# Designing a minibinder for cytochrome c6

How does a protein grip a surface made of small side chains, exposed backbone and scattered larger groups? Nonpolar atoms need a close fit, while polar atoms that give up water need new hydrogen-bond partners. A 92-residue minibinder faces this problem on chloroplastic cytochrome c6 from Chlamydomonas reinhardtii, a photosynthetic electron carrier.

Target sequence: ADLALGAQVFNGNCAACHMGGRNSVMPEKTLDKAALEQYLDGGFKVESIIYQVENGKGAMPAWADRLSEEEIQAVAEYVFKQATDAAWKY

Starting binder: SEKFRVRILGMTKNALGVEVYDEKNRRFVIMFFLNKDGSVEDAQITRMDPDEPSRKISKSDLKGLSFEGLSEEEIIEKIRKFLEKIEDEYLR

Modelled complex:
């Protein structure tokens, strides 16, 4: 996993709404493991994160045409690791 | 009183998210995708209640829009003016 790339992609893009693993649009739908288990279609898996980043959901944009497949893979793995390790800083 | 209540949800080098309430207290979210110079490359708008699909804001409506060098207050005011320009098409 290219976690440095994932962090870069996250901080340059996703953090517009997901700073610190939070969610400024729907505050209950954070990127914590418990929230991802509860709210992410497909459950807490890298593959499910990839799907939502690619396709968007509601106000979350689809990123498939804006980020490369490598970038989407990397950011999904970064989010998964941050949630797994409880590493989001609130 | 302001026609649109605008709040910045967050800003990164590549994206700006804003929340908008109109006079009918309807909530919208706009995502602006930014070029490296701070000009707007693309944007989408989503009405939040009820669940509606995001709508792309046309390139012609975005032409010339930039947030480069602006304070948060200046960004908010620029967005208010932008919303007045586009409301008939996107905020029905």
């Amino acid at each position: 996993a290219d976690l440095a790339l994932g962090a870069q992609v996250f901080n340059g893009n996703c953090a517009a709404c997901h700073m610190g693993g939070r969610n400024s649009v729907m505050p209950e739908k954070t990127l914590d493991k418990a929230a991802l288990e509860q709210y992410l279609d497909g459950g807490f898996k890298v593959e499910s994160i990839i799907y939502q980043v690619e396709n968007g959901k509601g106000a979350m944009p689809a990123w498939a045409d804006r980020l490369s497949e490598e970038e989407i893979q990397a950011v999904a793995e970064y989010v998964f690791k941050q949630a797994t390790d409880a590493a989001w800083k609130y | 009183s302001e026609k649109f209540r605008v709040r910045i949800l967050g800003m990164t080098k590549n994206a700006l998210g804003v929340e908008v309430y109109d006079e009918k207290n309807r909530r919208f979210v706009i995502m602006f995708f930014l070029n490296k110079d701070g000009s707007v490359e693309d944007a989408q708008i989503t009405r939040m209640d009820p669940d509606e699909p995001s709508r792309k804001i046309s390139k012609s409506d975005l032409k010339g829009l930039s947030f480069e060098g602006l304070s948060e207050e200046e960004i908010i005011e620029k967005i208010r003016k932008f919303l007045e320009k586009i409301e008939d098409e996107y905020l029905r």

All structures and binding outcomes here are computed predictions, not measurements. Each step mutates the current lead, meaning the best design so far. Target residues are marked as such, and all others belong to the binder.

## Step 1: Asn14Leu

Problem: What is Asn14Leu predicted to do to binding?

Solution: It impairs predicted binding. Asn14, in a loop, lies against target Gly12 and Asn13, hydrogen bonding to the glycine's backbone and to the asparagine. Leucine only grazes them, and its side chain cannot form hydrogen bonds, which probably explains the loss. Elsewhere, Leu9 gains a backbone hydrogen bond to target Ser24, but the salt bridge from Asp42 to target Arg66 disappears. Asn14 stays.

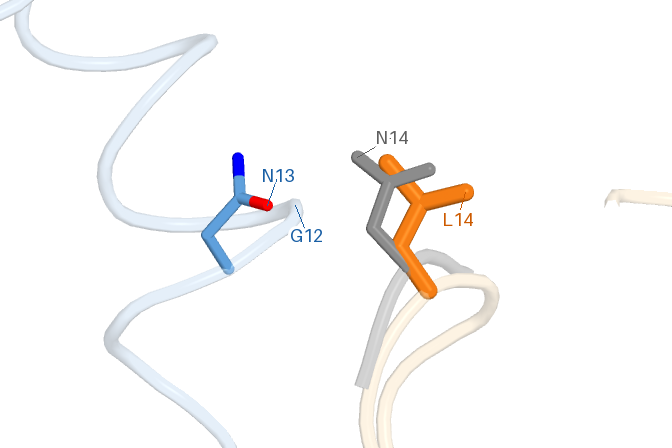
Asn14Leu beside target Gly12 and Asn13, with the old side chain gray, the new one orange and target residues blue. Dashes in these pictures mark polar contacts in a single prediction; the text follows the consensus of the predictions, so the two can differ.

## Step 2: Ala15Val

Problem: If the binder carried Ala15Val, would its predicted binding get stronger?

Solution: Yes, it is predicted to strengthen. Ala15, on the second strand, hardly reaches target Gly12, Asn13 and Ala16. Valine settles against the latter two, and Leu9 gains a backbone hydrogen bond to target Ser24. The added methyl groups plausibly fill a small gap, and valine's branched shape suits a strand. This becomes the current lead.

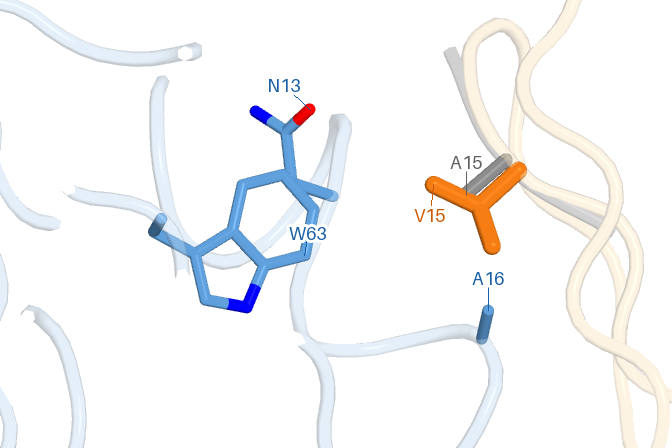
Ala15Val with target Asn13, Ala16 and Trp63.

## Step 3: Gln44Leu

Problem: With Gln44Leu, would the modelled complex be more or less stable?

Solution: About equally stable, by prediction. Gln44, on the fourth strand, rests on target Pro61 and hydrogen bonds to the backbone of target Ala59. Leucine keeps only the proline contact, suggesting that the hydrogen bond contributes little net benefit. The lead keeps Gln44.

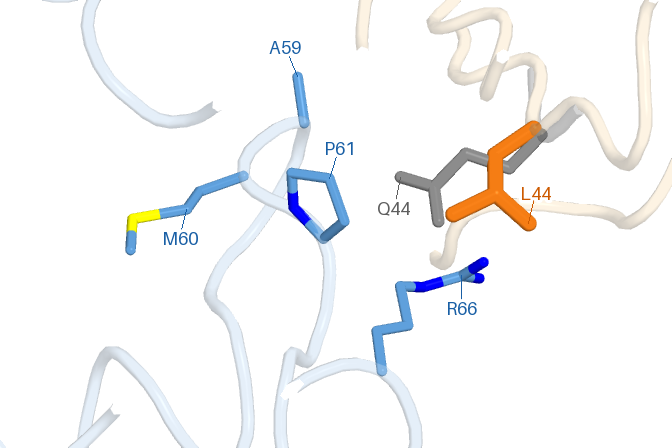
Gln44Leu with target Ala59, Met60, Pro61 and Arg66.

## Step 4: Arg7Asp, Gly10Ile and Met11Tyr

Problem: Do Arg7Asp, Gly10Ile and Met11Tyr together help, hurt or make no difference?

Solution: They hurt predicted binding badly and are dropped. In the lead, Gly10 bonds backbone to backbone with target Ala16, which its loop neighbor Met11 brushes, while Arg7 on the first strand skims target Ser24. The mutant cannot be placed reliably on the target, so its contacts are unknown. Losing glycine's flexibility may distort the loop, but no single mutation can be blamed.

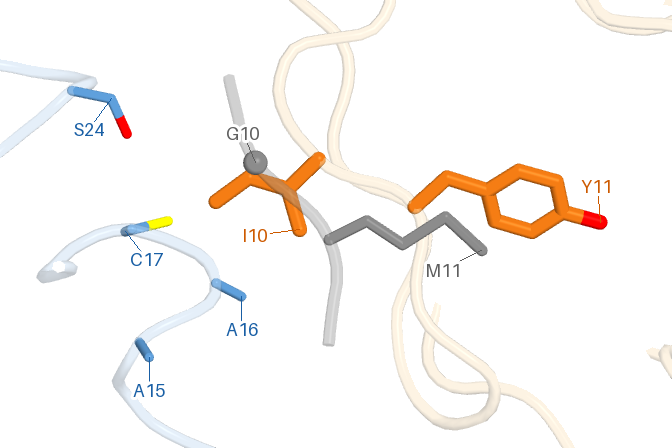
Gly10Ile and Met11Tyr with target Ala15, Ala16, Cys17 and Ser24.

## Step 5: Leu9Gln

Problem: How would you describe the predicted impact of Leu9Gln on binding?

Solution: Negative, most likely. Both residues sit against target Ser24 from this loop and hydrogen bond with it. With glutamine, however, Gly10 loses its backbone bond to target Ala16, and Asn14 shifts its packing from target Gly12 to target Asn13. A polar amide may suit this spot less well than a hydrocarbon. Leu9 stays.

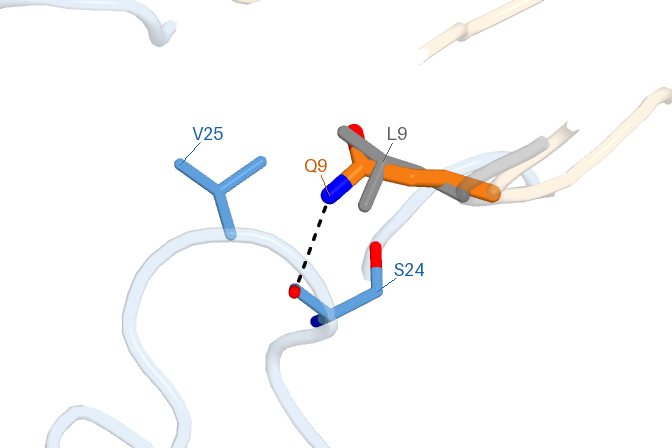
Leu9Gln with target Ser24 and Val25.

## Step 6: Asp61Tyr

Problem: What does Asp61Tyr do to modelled binding?

Solution: It leaves modelled binding about unchanged. Neither residue makes lasting contact with the target from this loop, so the aromatic ring apparently has nothing to grip. Asn14 gains packing against target Asn13 without evident benefit. The mutation is not kept.

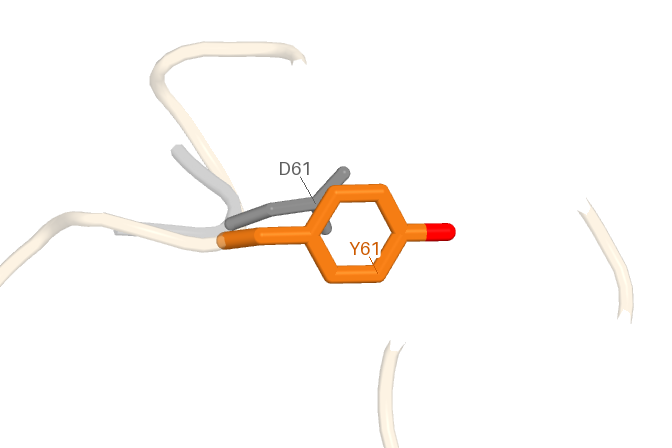
Asp61Tyr, with no target residue close enough to draw.

## Step 7: Thr46Met

Problem: Would a binder carrying Thr46Met be expected to bind more strongly?

Solution: No, predicted binding weakens instead. Thr46, on the fourth strand, rests on target Ala59. Methionine also reaches target Gly58, and Asn14 gains contact with target Asn13, so the contacts do not explain the decline. Perhaps trading a compact, strand-favoring residue for a flexible one costs more than it returns. Thr46 stays.

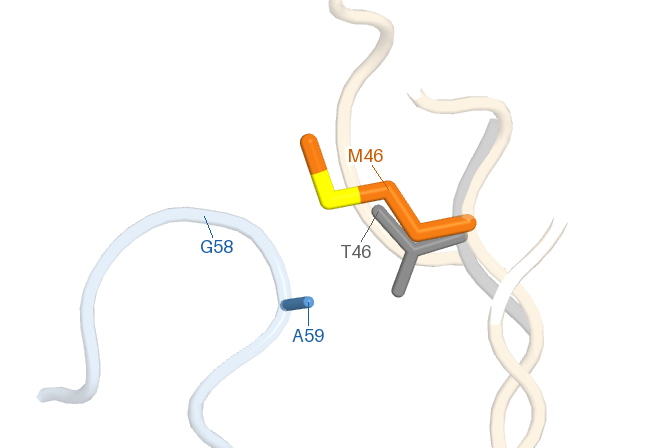
Thr46Met with target Gly58 and Ala59.

## Step 8: Glu2Pro

Problem: If Glu2Pro went into the binder, would the complex be more or less stable?

Solution: It is predicted to be about equally stable. Proline removes a charge and stiffens the loop near the amino terminus, but neither residue steadily engages the target. The lead is unchanged.

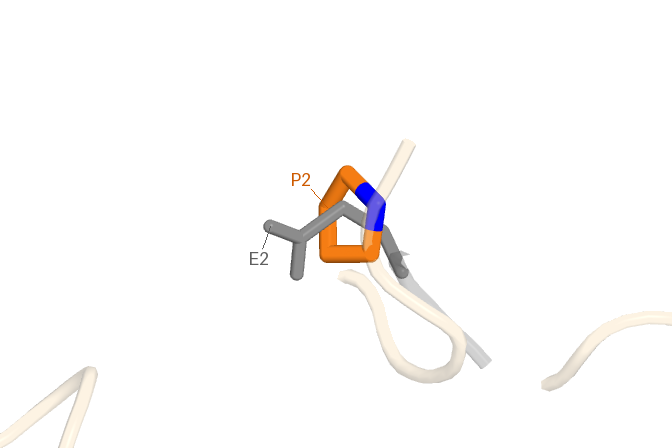
Glu2Pro, with no target residue near enough to show.

## Step 9: Gly17Pro, Asn35Arg and Asp88Glu

Problem: Is the combination of Gly17Pro, Asn35Arg and Asp88Glu helpful, harmful or neutral?

Solution: It helps predicted binding slightly. Gly17, on the second strand, has no stable target contact, whereas proline's ring lies against target Ala16 and Cys17. Meanwhile, Gly10 loses its backbone bond to target Ala16, and Asn14 its packing against target Gly12. Loop position 35 and helix position 88 make no steady contact before or after. Proline offers the visible explanation, but this step cannot separate the mutations. All three enter the current lead.

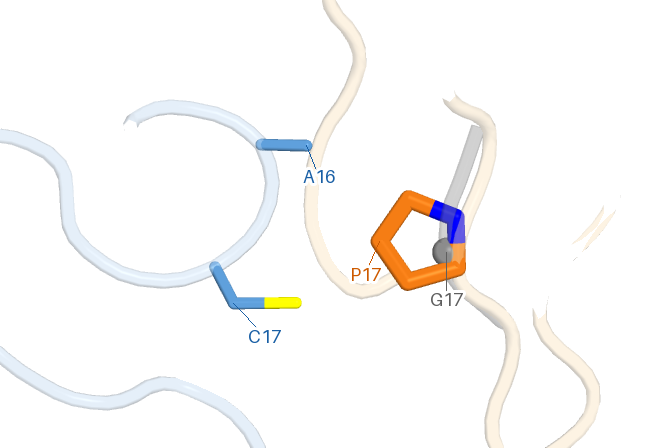
Gly17Pro with target Ala16 and Cys17.

## Step 10: Met48Asn

Problem: What impact on binding would you expect from Met48Asn?

Solution: Negative, according to the prediction. Met48 stretches from a loop across target Val25, Met26 and Ala59. Asparagine loses hold of this nonpolar patch, probably because it is too short and polar. New contacts from Val15 to target Trp63, Met31 to target Ala59 and Asp42 to target Arg66 do not compensate. Met48 stays.

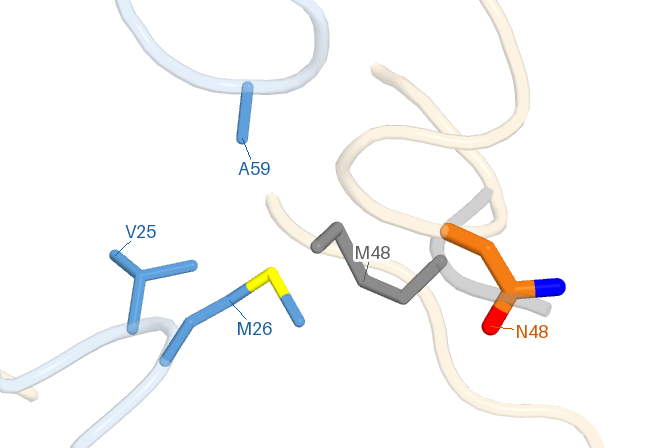
Met48Asn with target Val25, Met26 and Ala59.

## Step 11: Thr12Asn, Gln44Leu and Thr46Leu

Problem: What do Thr12Asn, Gln44Leu and Thr46Leu together do to binding?

Solution: They severely impair predicted binding. At loop position 12, asparagine adds a bond to the backbone of target Asn11 but abandons target Ala15 and Ala16. Leu44 loses the bond to target Ala59 and only skims target Pro61 and Arg66, while Leu46 covers target Pro61 as well as target Ala59.

The changes spread: Arg47 gains a backbone bond with target Ala59, but Asn14 loses its bond to target Asn13, Met31 leaves target Cys17 and Met48 leaves target Met26. Gln44Leu is neutral alone in an earlier lead, which points toward the threonine replacements or the combination. None is kept.

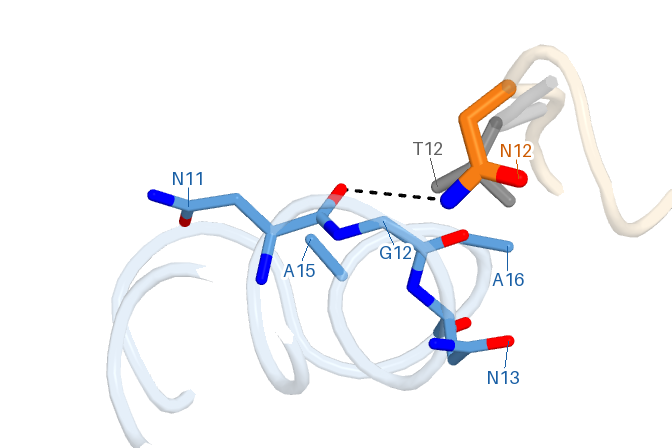
Thr12Asn with target Asn11, Gly12, Asn13, Ala15 and Ala16.

## Step 12: Thr12Asn

Problem: If the binder carried only Thr12Asn, would binding get stronger?

Solution: No, it is predicted to weaken. Thr12 hydrogen bonds to the backbone of target Gly12 and nestles against target Gly12, Ala15 and Ala16. Asparagine bonds to the backbone of target Gly12 and Asn13 but loses that packing. Threonine's pairing of hydroxyl and methyl thus seems worth more than extra hydrogen bonding. The loss is smaller than in step 11, suggesting that the other mutations contribute there. Thr12 stays.

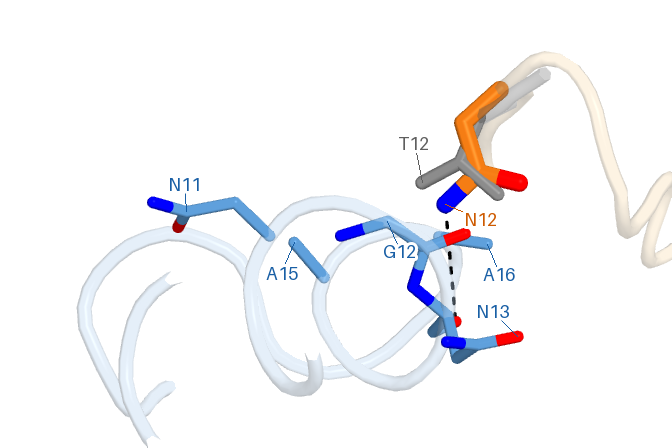
Thr12Asn beside target Asn11, Gly12, Asn13, Ala15 and Ala16.

## Step 13: Val15Tyr

Problem: Would Val15Tyr make the complex more or less stable?

Solution: Far less stable, as modelled. Valine fits against target Asn13 and Ala16. Tyrosine hydrogen bonds to target Asn13 and reaches target Trp63, but leaves the alanine. Asn14 also loses hydrogen bonds to target Gly12 and Asn13, and Thr12 loses contact with target Ala15. The large ring probably displaces the neighboring loop. Val15 stays.

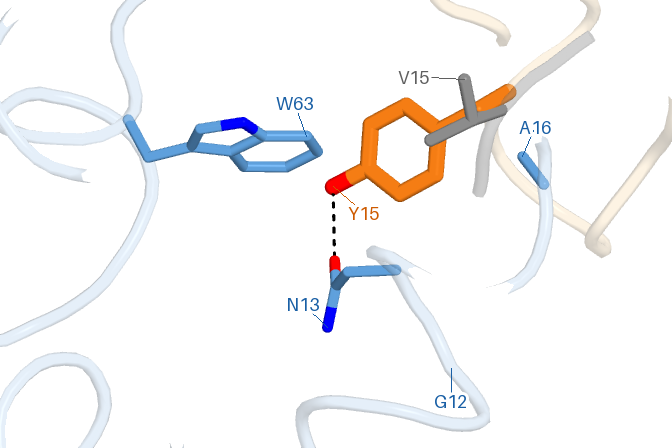
Val15Tyr with target Gly12, Asn13, Ala16 and Trp63.

## Step 14: Pro17Ala

Problem: How does Pro17Ala rate: helpful, harmful or neutral?

Solution: Neutral for predicted binding. Alanine only brushes target Ala16 and Cys17, and Met48 loses target Met26. In exchange, Gly10 regains its backbone bond with target Ala16, and Asn14 gains a backbone bond and packing with target Gly12. These changes may offset each other, so proline's ring appears dispensable. The lead retains Pro17.

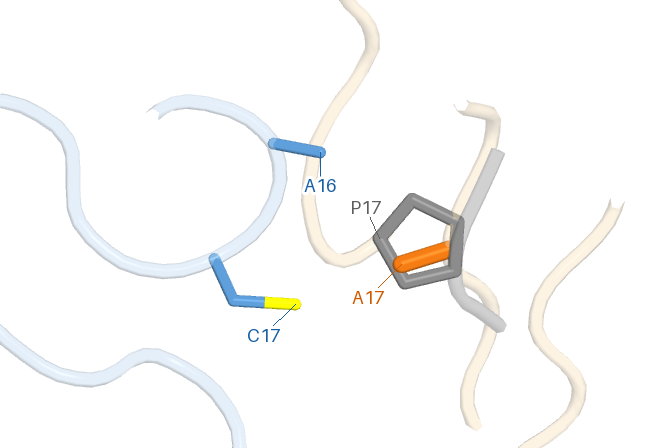
Pro17Ala with target Ala16 and Cys17.

## Step 15: Arg27Ala, Gln44Asp and Met48Trp

Problem: How would you describe the joint impact of Arg27Ala, Gln44Asp and Met48Trp?

Solution: Strongly negative for predicted binding. On the third strand, Ala27 lacks arginine's hydrogen bond to the backbone of target Val25, and Val29 also loses that valine. Asp44 gives up the bond to target Ala59 and scarcely meets target Pro61. Trp48 keeps target Val25 but not target Met26 or Ala59. Lost reach, a new charge and a rigid ring could each contribute, and their shares are unknown. All are dropped.

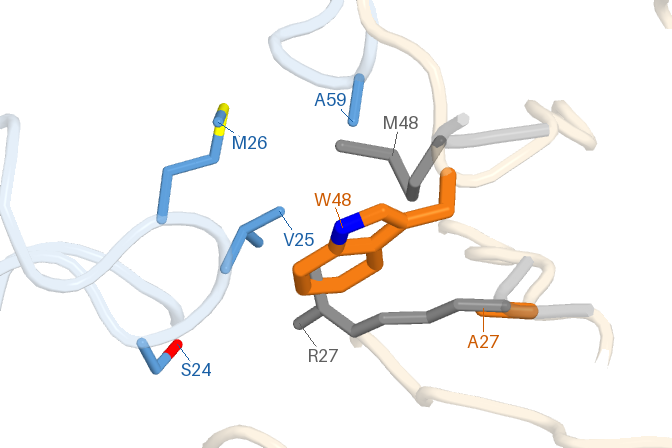
Met48Trp and Arg27Ala with target Ser24, Val25, Met26 and Ala59.

## Step 16: Glu2Pro

Problem: What does Glu2Pro do to binding in the current lead?

Solution: It again leaves predicted binding about the same. As in step 8, neither glutamate nor proline holds a contact with the target, so the interface presumably feels little difference. Glu2 stays.

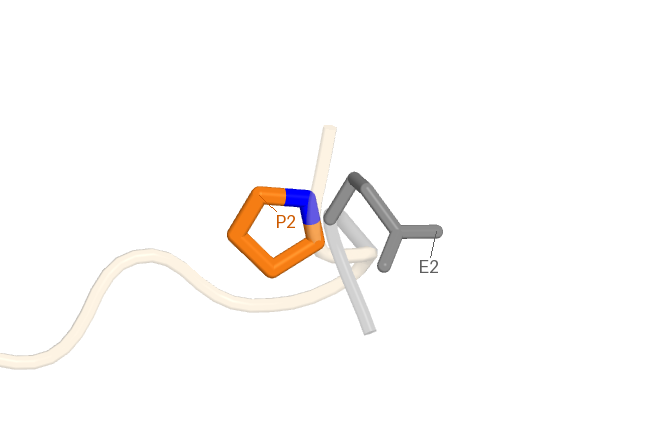
Glu2Pro, with no target residue within drawing range.

## Step 17: Met31Ile

Problem: If the binder carried Met31Ile, would its predicted binding strengthen?

Solution: Yes, the prediction is slightly stronger. Met31, on the third strand, touches target Cys17 and Pro61, while isoleucine keeps only the proline. The contacts do not explain the gain, though a less flexible, strand-favoring side chain may cost less to hold in place. Ile31 joins the current lead.

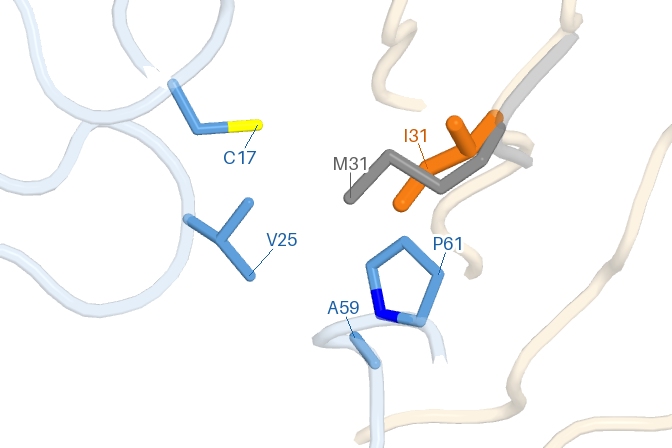
Met31Ile with target Cys17, Val25, Ala59 and Pro61.

## Step 18: Asp51Gly

Problem: With Asp51Gly, would the complex be more or less stable?

Solution: Its computed stability is about equal. Neither loop residue contacts the target consistently. Ser54 gains a hydrogen bond to the backbone of target Gly58 while Val29 loses target Ala59, possibly an even trade. Asp51 stays.

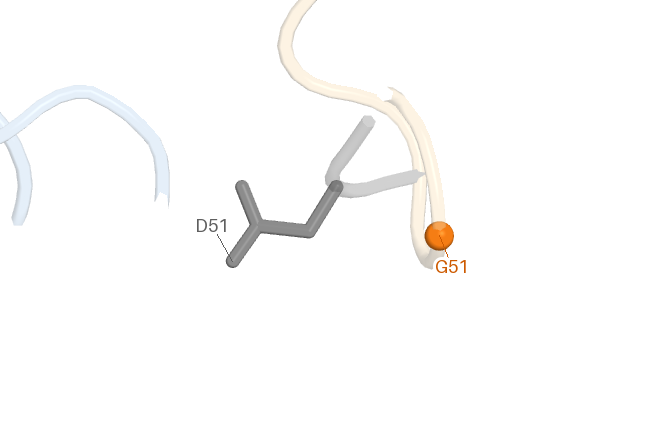
Asp51Gly, with the old binder laid onto the new pose and no target residue close enough to draw.

## Step 19: Pro50Lys

Problem: Does Pro50Lys help, hurt or make no difference?

Solution: It makes little difference to predicted binding. Lysine brings charge and flexibility to the loop but, like proline, finds no steady partner on the target. Asn14 regains packing against target Gly12 without clear benefit. The mutation is not kept.

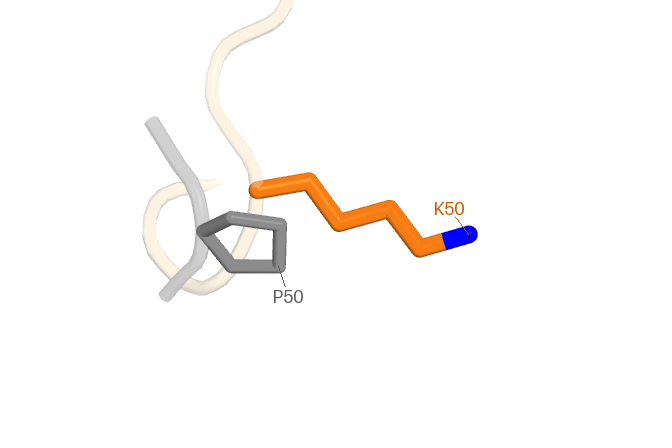
Pro50Lys, with no target residue near enough to show.

## The resulting design

The best design is the lead from step 17, carrying Ala15Val, Gly17Pro, Met31Ile, Asn35Arg and Asp88Glu. It is predicted to be far better than the start, and its interface is modelled with confidence.

Final sequence: SEKFRVRILGMTKNVLPVEVYDEKNRRFVIIFFLRKDGSVEDAQITRMDPDEPSRKISKSDLKGLSFEGLSEEEIIEKIRKFLEKIEEEYLR

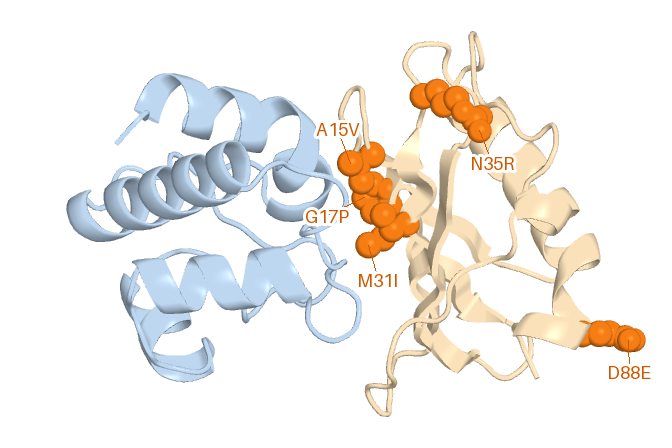
The whole final complex, with the target pale blue, the binder pale orange and side chains that differ from the start as orange spheres.

## What this target wants

Against the target's helical stretch from Gly12 to Cys17, the predictions favor compact side chains with well-placed hydrogen bonds. Thr12 both bonds and packs, Asn14 supplies an amide, and position 15 prefers valine to smaller alanine or much larger tyrosine. Position 17 accepts proline or alanine.

Against the target's loops, they favor nonpolar Leu9 beside target Ser24, flexible Met48 across target Met26 and Ala59, compact Thr46 on target Ala59 and, slightly, Ile31 on target Pro61. Position 44 tolerates glutamine or leucine. The interface also includes Arg27 and Val29 at target Val25, Phe33 on target Pro61, Trp63 and Arg66, and the salt bridge from Asp42 to target Arg66, although no step tests these individually.

The predictions argue against bulk at position 15, methionine at 46, amides at 9, 12 or 48, leucine at 14, and the combined replacement tried at 7, 10 and 11. Single mutations away from the interface change little. Overall, they favor a snug fit that preserves neighboring interactions over simply adding contacts.